# Substitutions in a nanobody facing the edge strands of a PEP-utilising enzyme mobile domain

A single threonine stands at the centre of this site, a small polar residue with valines just before it and a glycine just after. The target is the PEP-utilising enzyme mobile domain-containing protein from the Terrabacteria group, and the binder is a nanobody. All structures and all changes in binding described here are computed predictions, not laboratory measurements. Both chains are numbered sequentially from their first residue, so the nanobody numbers do not follow an antibody scheme.

Target sequence: MGCALSADIKGFAGAAGVVTGRVRVIFSADNAEELQPGEILCAPATNIGWTVIFPRAAAIITDIGAPLSHAAIVAREFGIPAVVGCGNATTVLKTGDLVAVDGAKGTVTLIEEKTSP

Starting nanobody: QVKLEESGGGLVQAGGSLRLSCAASERTAIKYNWAWFRQAPGAEREFVAVILGIGDLTYYADSVKGRFTISRDNAKVTVYLQMNNLKREDTAVYFCAVLNLFGNLGRENSYDYWGQGTQVTVSS

Here is the predicted structure of the unmutated complex.
């Protein structure tokens, strides 16, 4: 799919729903507590060590994963939209980025903020 | 505190078109996410469409995709719902709502302010 500079990130549908929010990129379960309530988690992958922070997340984005991965299954249990298996989400997105996550379509769209009058 | 006023509802024959408007009392609402929901008699309120306050992104319920278009006129602080190829199942009260904060765009309880609703009736 498209250029690495594209505003859209494509993965697999993990859990349905559309959410807007700010991304927090977290690489390790040891740093999972950095996720603030209502932020969108962006991680290389998740496992059982990450499960305690899922209730804080407005949505879940992973580089590695499939529709039946840990991230997708747990996200569905908590009713949280998820896009998994994006490949490059943690390198394209930065903490603080505003995104729309469409869990049914498996897309993450970076929303450009403008401050001009 | 934002007041929303819907207009443009009415009676229309199946296959016809109608355009709903939702005007806001405050210019600050331009940056809100603006959605339309609808409620048929005896049914739960359901999501129809949303346009994001930042950017031009729109999302639609599957039942209206390709037939309805949501748009915004920032100068008038007004959001529109153009409804084409109307069907009897589109008959409902249509509500405008806005969400200032981040959230789940398809859930009614995410929305901060609501209009009073406008009736759309599609006859056969």
């Amino acid at each position: 799919m498209g250029c690495a500079l594209s505003a859209d990130i494509k993965g697999f549908a993990g859990a349905a729903g559309v959410v807007t929010g700010r991304v927090r990129v977290i690489f390790s379960a040891d740093n999972a507590e950095e996720l603030q309530p209502g932020e969108i988690l962006c991680a290389p992958a998740t496992n059982i060590g990450w499960t305690v922070i899922f209730p804080r997340a407005a949505a879940i984005i992973t580089d590695i994963g499939a529709p039946l991965s840990h991230a997708a299954i747990v996200a569905r249990e908590f009713g949280i939209p998820a896009v998994v298996g994006c490949g490059n989400a943690t390198t394209v997105l930065k903490t603080g980025d505003l995104v729309a996550v469409d869990g049914a379509k498996g897309t993450v769209t970076l929303i450009e903020e403008k401050t001009s009058p | 505190q934002v007041k929303l006023e819907e207009s443009g509802g009415g009676l229309v024959q199946a296959g016809g078109s109608l355009r709903l408007s939702c005007a806001a009392s405050e210019r600050t609402a331009i940056k809100y996410n603006w959605a339309w929901f609808r409620q048929a008699p005896g049914a739960e309120r359901e999501f129809v469409a949303v346009i994001l306050g930042i950017g031009d992104l729109t999302y639609y319920a599957d039942s209206v995709k390709g037939r309805f278009t949501i748009s915004r006129d920032n100068a008038k602080v007004t959001v529109y719902l153009q409804m084409n190829n109307l069907k009897r199942e589109d008959t409902a009260v249509y509500f405008c709502a806005v969400l200032n904060l981040f959230g789940n765009l398809g859930r009614e309880n995410s929305y901060d302010y609501w209009g009073q609703g406008t009736q759309v009736t599609v006859s056969s």

The threonine is target Thr20. Around it lie target Val18, Val19, Gly21, Leu98 and Ala100, with Thr109 and Ile111 on a neighbouring stretch. Charge comes from target Arg22, Asp102, Glu112 and Glu113. In the starting model, the binder covers this surface with CDR2 (Leu52, Ile54, Leu57, Tyr59) and CDR3 (Phe102 to Arg107). The starting design is the first current lead.

## Step 1: L105M and R107Y

Both substitutions are in CDR3. Binder Leu105 packs against target Val18 and Thr20 and pairs with Val18 backbone to backbone, while the Arg107 side chain hydrogen bonds to the backbone of target Gly79. Together, the changes are expected to reduce affinity, and the current lead stays. Neither new residue is placed confidently. Loss of the arginine's hydrogen bond may contribute, but the pair cannot be separated.

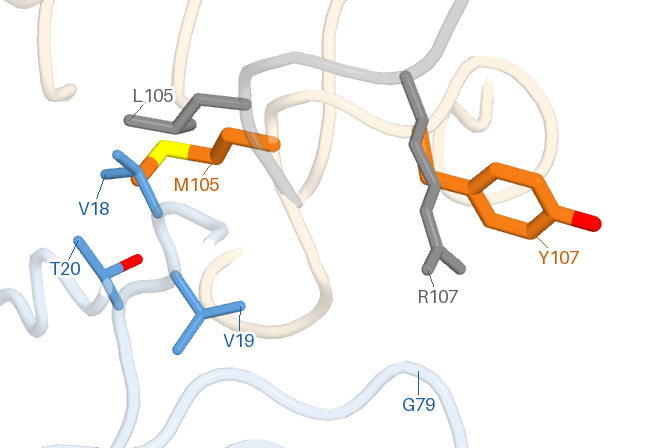
Binder L105M and R107Y near target Val18, Val19, Thr20 and Gly79, with old side chains gray, new ones orange and target residues blue. In every panel, a dashed line is a polar contact in that particular model; a bond that most other predictions lack is treated as absent in the text.

## Step 2: L105D

Here Leu105 changes alone, from a greasy side chain to a negatively charged one, at the same contacts with target Val18 and Thr20. Predicted affinity is lower than for the current lead, which is kept. The model gives Asp105 no reliable position. A likely reason is that a charged group is poorly matched to the greasy side chain of Val18.

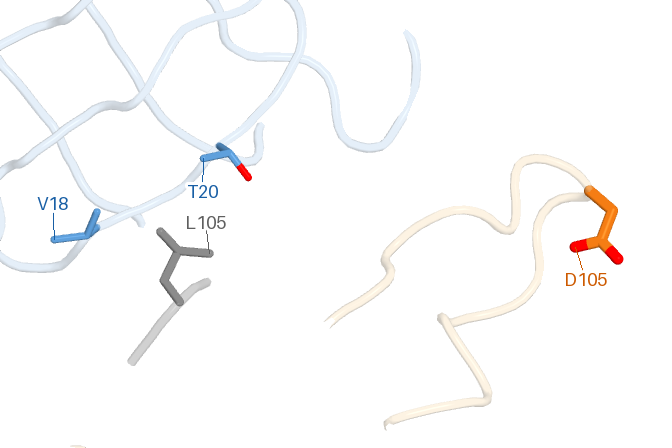
Binder L105D beside target Val18 and Thr20, with the variant laid onto the earlier design's pose.

## Step 3: L57V, F102I, G103S and L105F

Four contact positions change at once. Binder Leu57 packs on target Thr109 and Ile111; Phe102 covers Thr20, Gly21, Arg22 and Leu98; Gly103 pairs with the Thr20 backbone; Leu105 holds Val18 and Thr20. The set is predicted to be damaging, and none of it is carried forward. No new contacts can be read with confidence, and nothing in the model singles out one substitution as the cause.

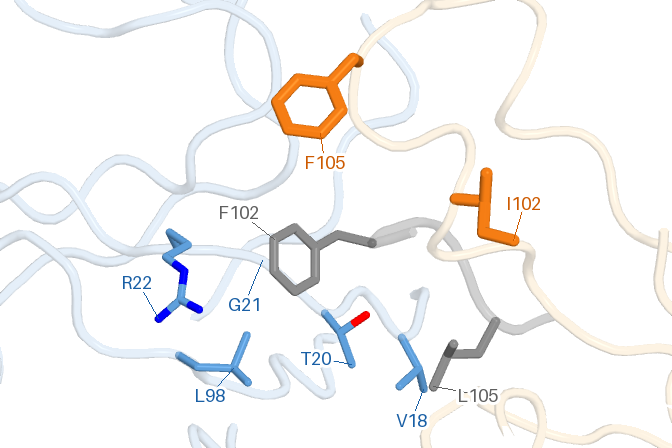
Binder L105F and F102I near target Val18, Thr20, Gly21, Arg22 and Leu98, with the variant laid onto the earlier design's pose.

## Step 4: F102Q and N104F

In the current lead, binder Phe102 spreads over target Thr20, Gly21, Arg22 and Leu98, and Asn104 packs on Val19. This step makes the first position polar and the second aromatic. The pair is expected to reduce affinity, so the lead is unchanged. Both new side chains lack a dependable placement. Gln102 may suit greasy Leu98 less well, though N104F could equally be at fault.

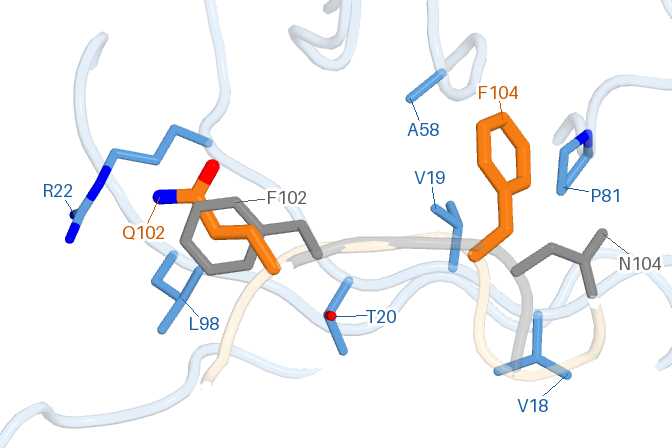
Binder F102Q and N104F among target Val18, Val19, Thr20, Arg22, Ala58, Pro81 and Leu98.

## Step 5: G103V

Binder Gly103 has no side chain; its contribution is a backbone-to-backbone hydrogen bond with target Thr20. Valine adds a branched side chain there, with nothing else altered. Predicted affinity falls, and Gly103 remains in the lead. The variant's contacts are not resolved confidently. The added bulk probably crowds a place where the backbone runs close to the target.

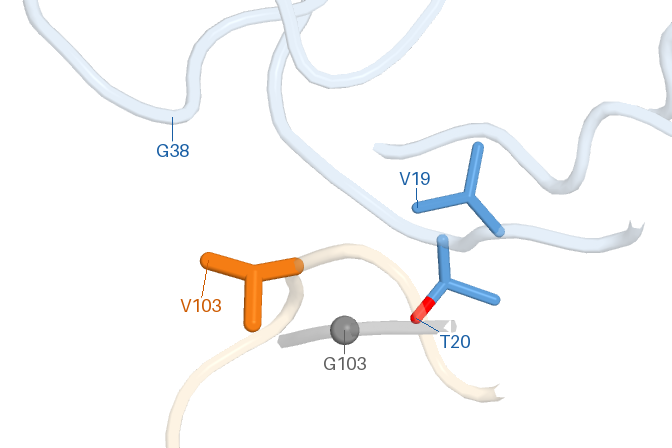
Binder G103V near target Val19, Thr20 and Gly38.

## Step 6: F102Y, G103V, L105G and G106D

This set returns to G103V and adds three CDR3 neighbours. Phe102 gains a hydroxyl as tyrosine, Leu105 loses its side chain, and Gly106, which only grazes target Val18, becomes negatively charged. The combination is predicted to be damaging, and the lead stands. No new contact is trustworthy. Since G103V alone also lowers predicted affinity, it may contribute here; the shares of the others are unknown.

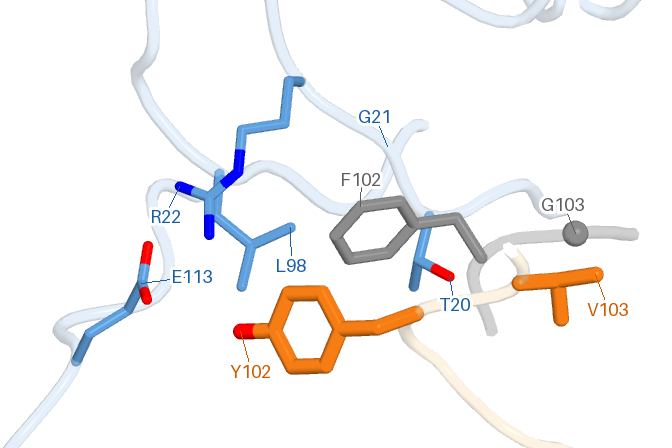
Binder F102Y and G103V near target Thr20, Gly21, Arg22, Leu98 and Glu113, with the variant laid onto the earlier design's pose.

## Step 7: N100K, F102Y, G106L and S110D

Two of these CDR3 positions, Asn100 and Ser110, have no steady contact with the target. Phe102 packs on target Thr20, Gly21, Arg22 and Leu98, while Gly106 makes only slight contact with Val18. Against the current lead, the four substitutions are expected to reduce affinity and are dropped. Their new positions are uncertain, and the known contacts do not explain the result.

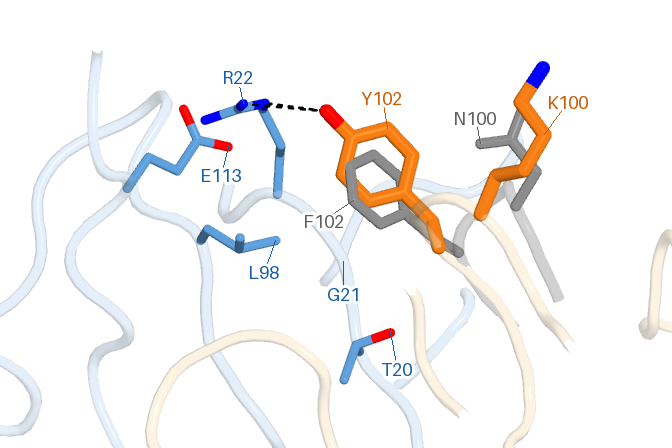
Binder F102Y and N100K near target Thr20, Gly21, Arg22, Leu98 and Glu113.

## Step 8: N33Y, I54M, L105F and G106Y

Binder Asn33 in CDR1 lightly meets target Thr20, and Ile54 in CDR2 packs on Ile111 and Glu113. In CDR3, Leu105 holds Val18 and Thr20, with Gly106 at the margin of Val18. Predicted affinity is lower with all four changes, and the lead is retained. The model does not settle on a pose for them. Three of the four introduce an aromatic ring larger than the old side chain, so crowding is possible.

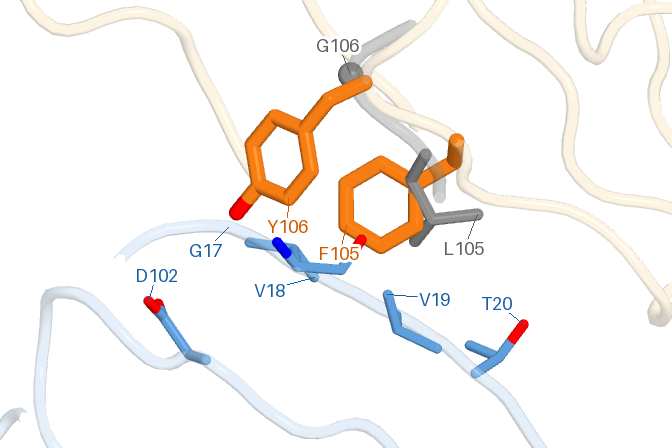
Binder L105F and G106Y near target Gly17, Val18, Val19, Thr20 and Asp102, with the variant laid onto the earlier design's pose.

## Step 9: I54H and Y59I

Both positions are in CDR2. Ile54 packs on target Ile111 and Glu113, and Tyr59 lies against Val18 and Ala100. The step makes the first more polar and removes the aromatic ring from the second. Together they are predicted to be damaging, and neither is kept. The replacements have no confident contacts. Histidine may match greasy Ile111 less well than isoleucine does, but the effect of Y59I is not isolated.

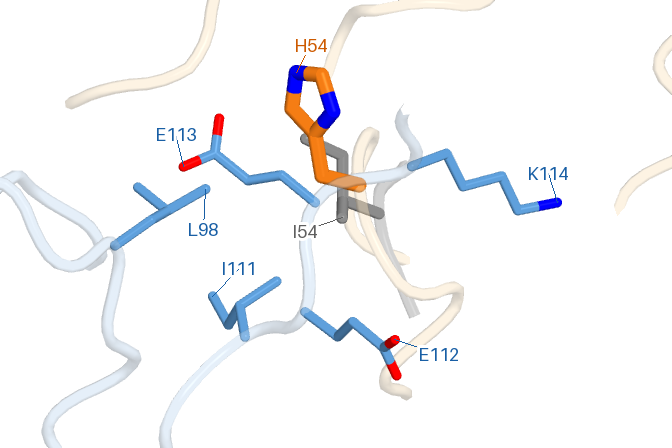
Binder I54H near target Leu98, Ile111, Glu112, Glu113 and Lys114.

## Step 10: L57Y, Y59S, F102Y and G103S

Leu57 (on target Thr109 and Ile111) and Phe102 (on Thr20, Gly21, Arg22 and Leu98) both become tyrosine. Tyr59 (on Val18 and Ala100) and Gly103 (paired with Thr20) both become serine. The set is expected to reduce affinity, leaving the lead as it was. Again the new contacts are unclear. Y59S gives up a large aromatic surface, one plausible loss among four changes.

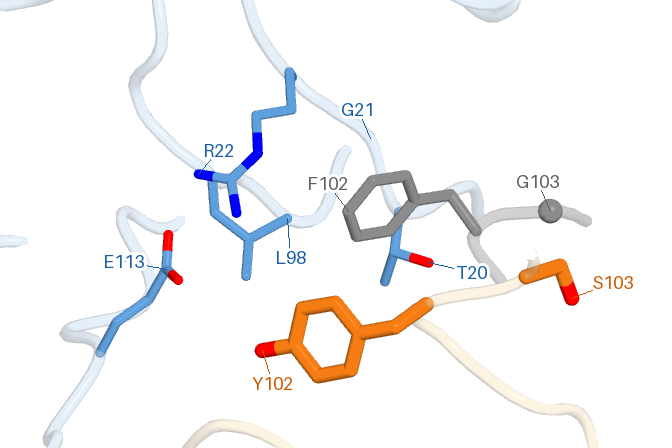
Binder F102Y and G103S near target Thr20, Gly21, Arg22, Leu98 and Glu113, with the variant laid onto the earlier design's pose.

## Step 11: L57Y and F102V

L57Y recurs, now with a smaller greasy residue at 102. The old Leu57 packs on target Thr109 and Ile111, and the old Phe102 on Thr20, Gly21, Arg22 and Leu98. The pair is predicted to be strongly advantageous, and both substitutions enter the new current lead.

Tyr57 keeps Thr109, and Val102 keeps Thr20 and Gly21. Nearby, binder Leu101 now packs on target Leu98, and the Gly103 backbone gains a further hydrogen bond to Thr20. The smaller Val102 may leave room for these neighbours, though the pair is not separated.

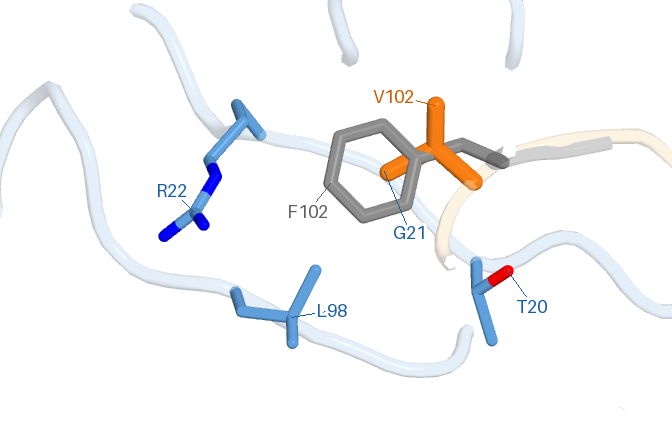
Binder F102V near target Thr20, Gly21, Arg22 and Leu98.

## Step 12: Y57S, Y59H, V102G and G103Y

From the new lead, Tyr57 (on target Thr109) becomes serine and Tyr59 (on Val18 and Ala100) histidine. Val102 (on Thr20 and Gly21) loses its side chain, while Gly103, hydrogen bonded to Thr20 through its backbone, gains a large ring. Predicted affinity is far lower, and the lead is unchanged. None of the four is confidently placed. Bulk at 103 may again be a problem, but the changes are not separable.

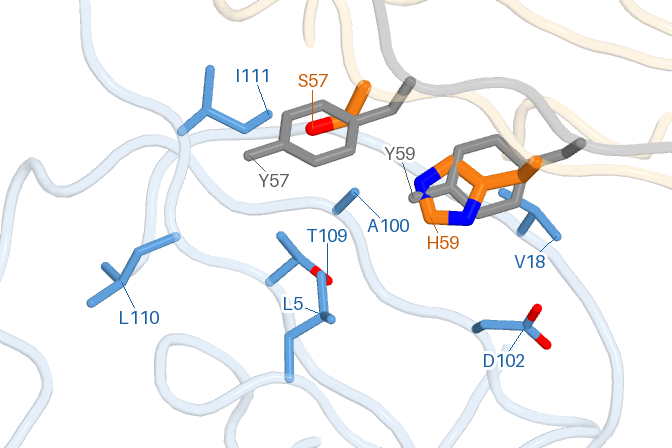
Binder Y59H and Y57S near target Leu5, Val18, Ala100, Asp102, Thr109, Leu110 and Ile111.

## Step 13: I54L, D56G, Y57L and G106Q

Y57L restores the starting residue at a position touching target Thr109. Ile54 packs on Ile111 and Glu113, Asp56 has no steady contact, and Gly106 just reaches Val18. The set is predicted to be advantageous, and all four substitutions are carried forward.

Leu54 and Leu57 preserve the contacts of the residues they replace, Gly56 still makes none, and Gln106 now packs on Val18. Binder Asn104 loses its contact with target Val19. The longer Gln106 side chain offers a likely gain, but credit remains shared.

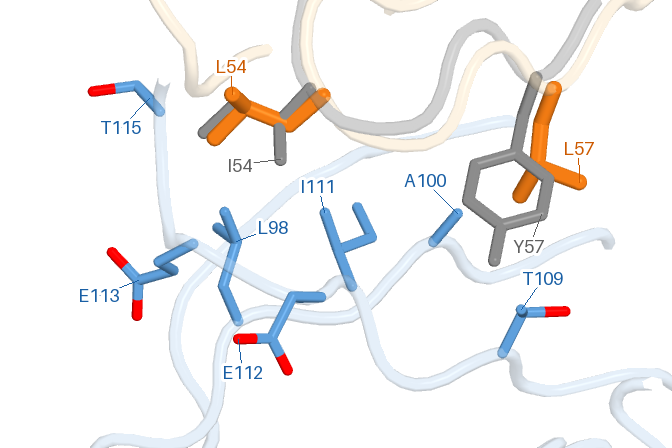
Binder I54L and Y57L near target Leu98, Ala100, Thr109, Ile111, Glu112, Glu113 and Thr115.

## Step 14: Y59W

Only Tyr59 changes, and in the current lead it packs on target Val18 and Asp102. Tryptophan is expected to enhance affinity, and it joins the lead. Trp59 packs on Val18 and Ala100 and hydrogen bonds with Asp102. Binder Asn104 regains Val19, and binder Lys65 no longer sits close to the like-charged target Lys105. A larger aromatic surface that can also hydrogen bond probably suits this mixed patch.

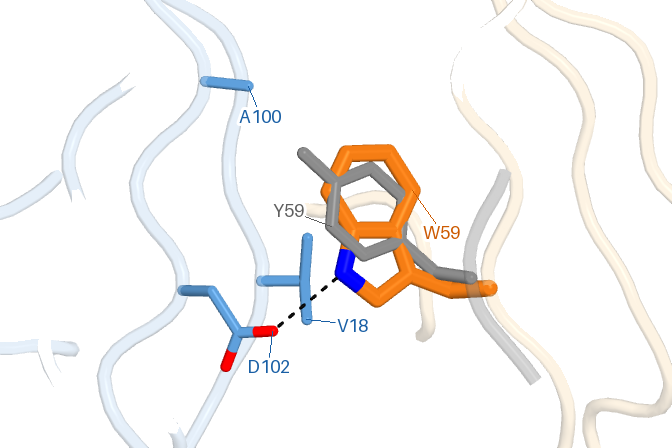
Binder Y59W near target Val18, Ala100 and Asp102.

## Step 15: W59D

The same position now goes from a large aromatic residue to a small acidic one, putting at stake the packing on target Val18 and Ala100 and the hydrogen bond with Asp102. Predicted affinity drops sharply, and Trp59 stays. Asp59 has no confident pose. Its negative charge would probably be repelled by target Asp102.

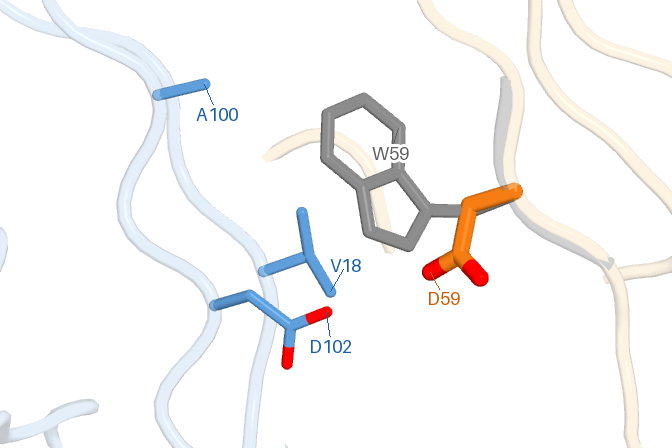
Binder W59D near target Val18, Ala100 and Asp102, with the variant laid onto the earlier design's pose.

## Step 16: L52K, L54F, L57S and G103K

Binder Leu52 packs on target Thr20 and Ile111, Leu54 on Ile111 and Glu113, and Leu57 on Thr109; Gly103 hydrogen bonds to Thr20 through its backbone. The four substitutions are predicted to be severely damaging, and the lead is kept. Their contacts cannot be assigned. L52K may sacrifice greasy contact with Ile111, but no single change can be blamed.

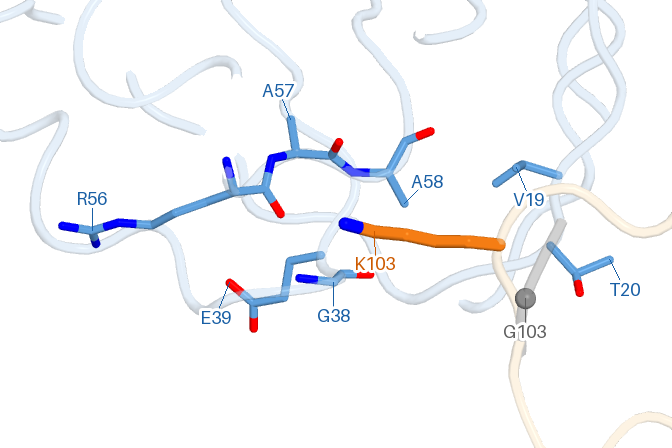
Binder G103K near target Val19, Thr20, Gly38, Glu39, Arg56, Ala57 and Ala58, with the variant laid onto the earlier design's pose.

## The final design

The overall best is the lead from Step 14. It differs from the start by I54L, D56G, Y59W, F102V and G106Q, and its predicted affinity is far higher.

Final nanobody: QVKLEESGGGLVQAGGSLRLSCAASERTAIKYNWAWFRQAPGAEREFVAVILGLGGLTWYADSVKGRFTISRDNAKVTVYLQMNNLKREDTAVYFCAVLNLVGNLQRENSYDYWGQGTQVTVSS

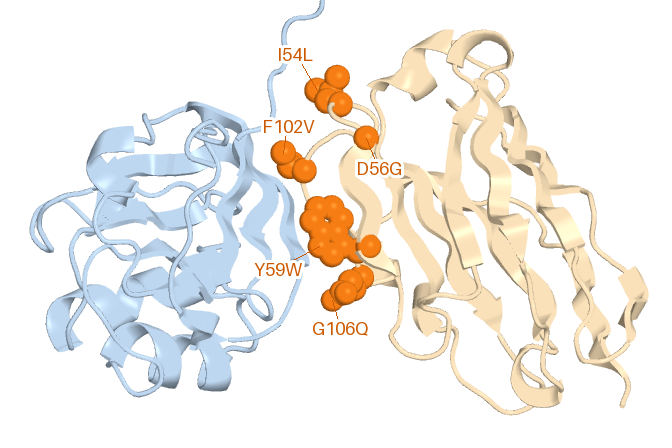
The whole final complex, with the target pale blue, the binder pale orange and the side chains that differ from the start as orange spheres.

## What this target wants from a binder

The predictions favor a large aromatic side chain at binder position 59, against target Val18, Ala100 and Asp102. The evidence is clearest here: tryptophan improves on tyrosine by itself, and aspartate by itself is strongly unfavorable. Isoleucine, serine and histidine appear only in losing sets.

They also favor glycine at 103, where the backbone bonds to target Thr20. Valine alone lowers predicted affinity, and every set with a side chain at 103 does too. At 105, leucine suits Val18 and Thr20; aspartate alone is unfavorable, while methionine, phenylalanine and glycine fail only in company.

Other preferences are less certain. Valine at 102 arrives with L57Y, yet stays in the lead after position 57 returns to leucine. Leucines at 52, 54 and 57 give CDR2 a greasy face towards Thr20, Thr109 and Ile111, and polar or charged replacements there occur only in losing sets. Glutamine at 106 adds contact with Val18, but its benefit is not isolated.

Overall, the predictions favor greasy side chains in CDR2, a broad aromatic residue near Asp102, and a slim CDR3 whose backbone can reach Thr20. They advise against negative charge at 59 or 105 and against added bulk at 103.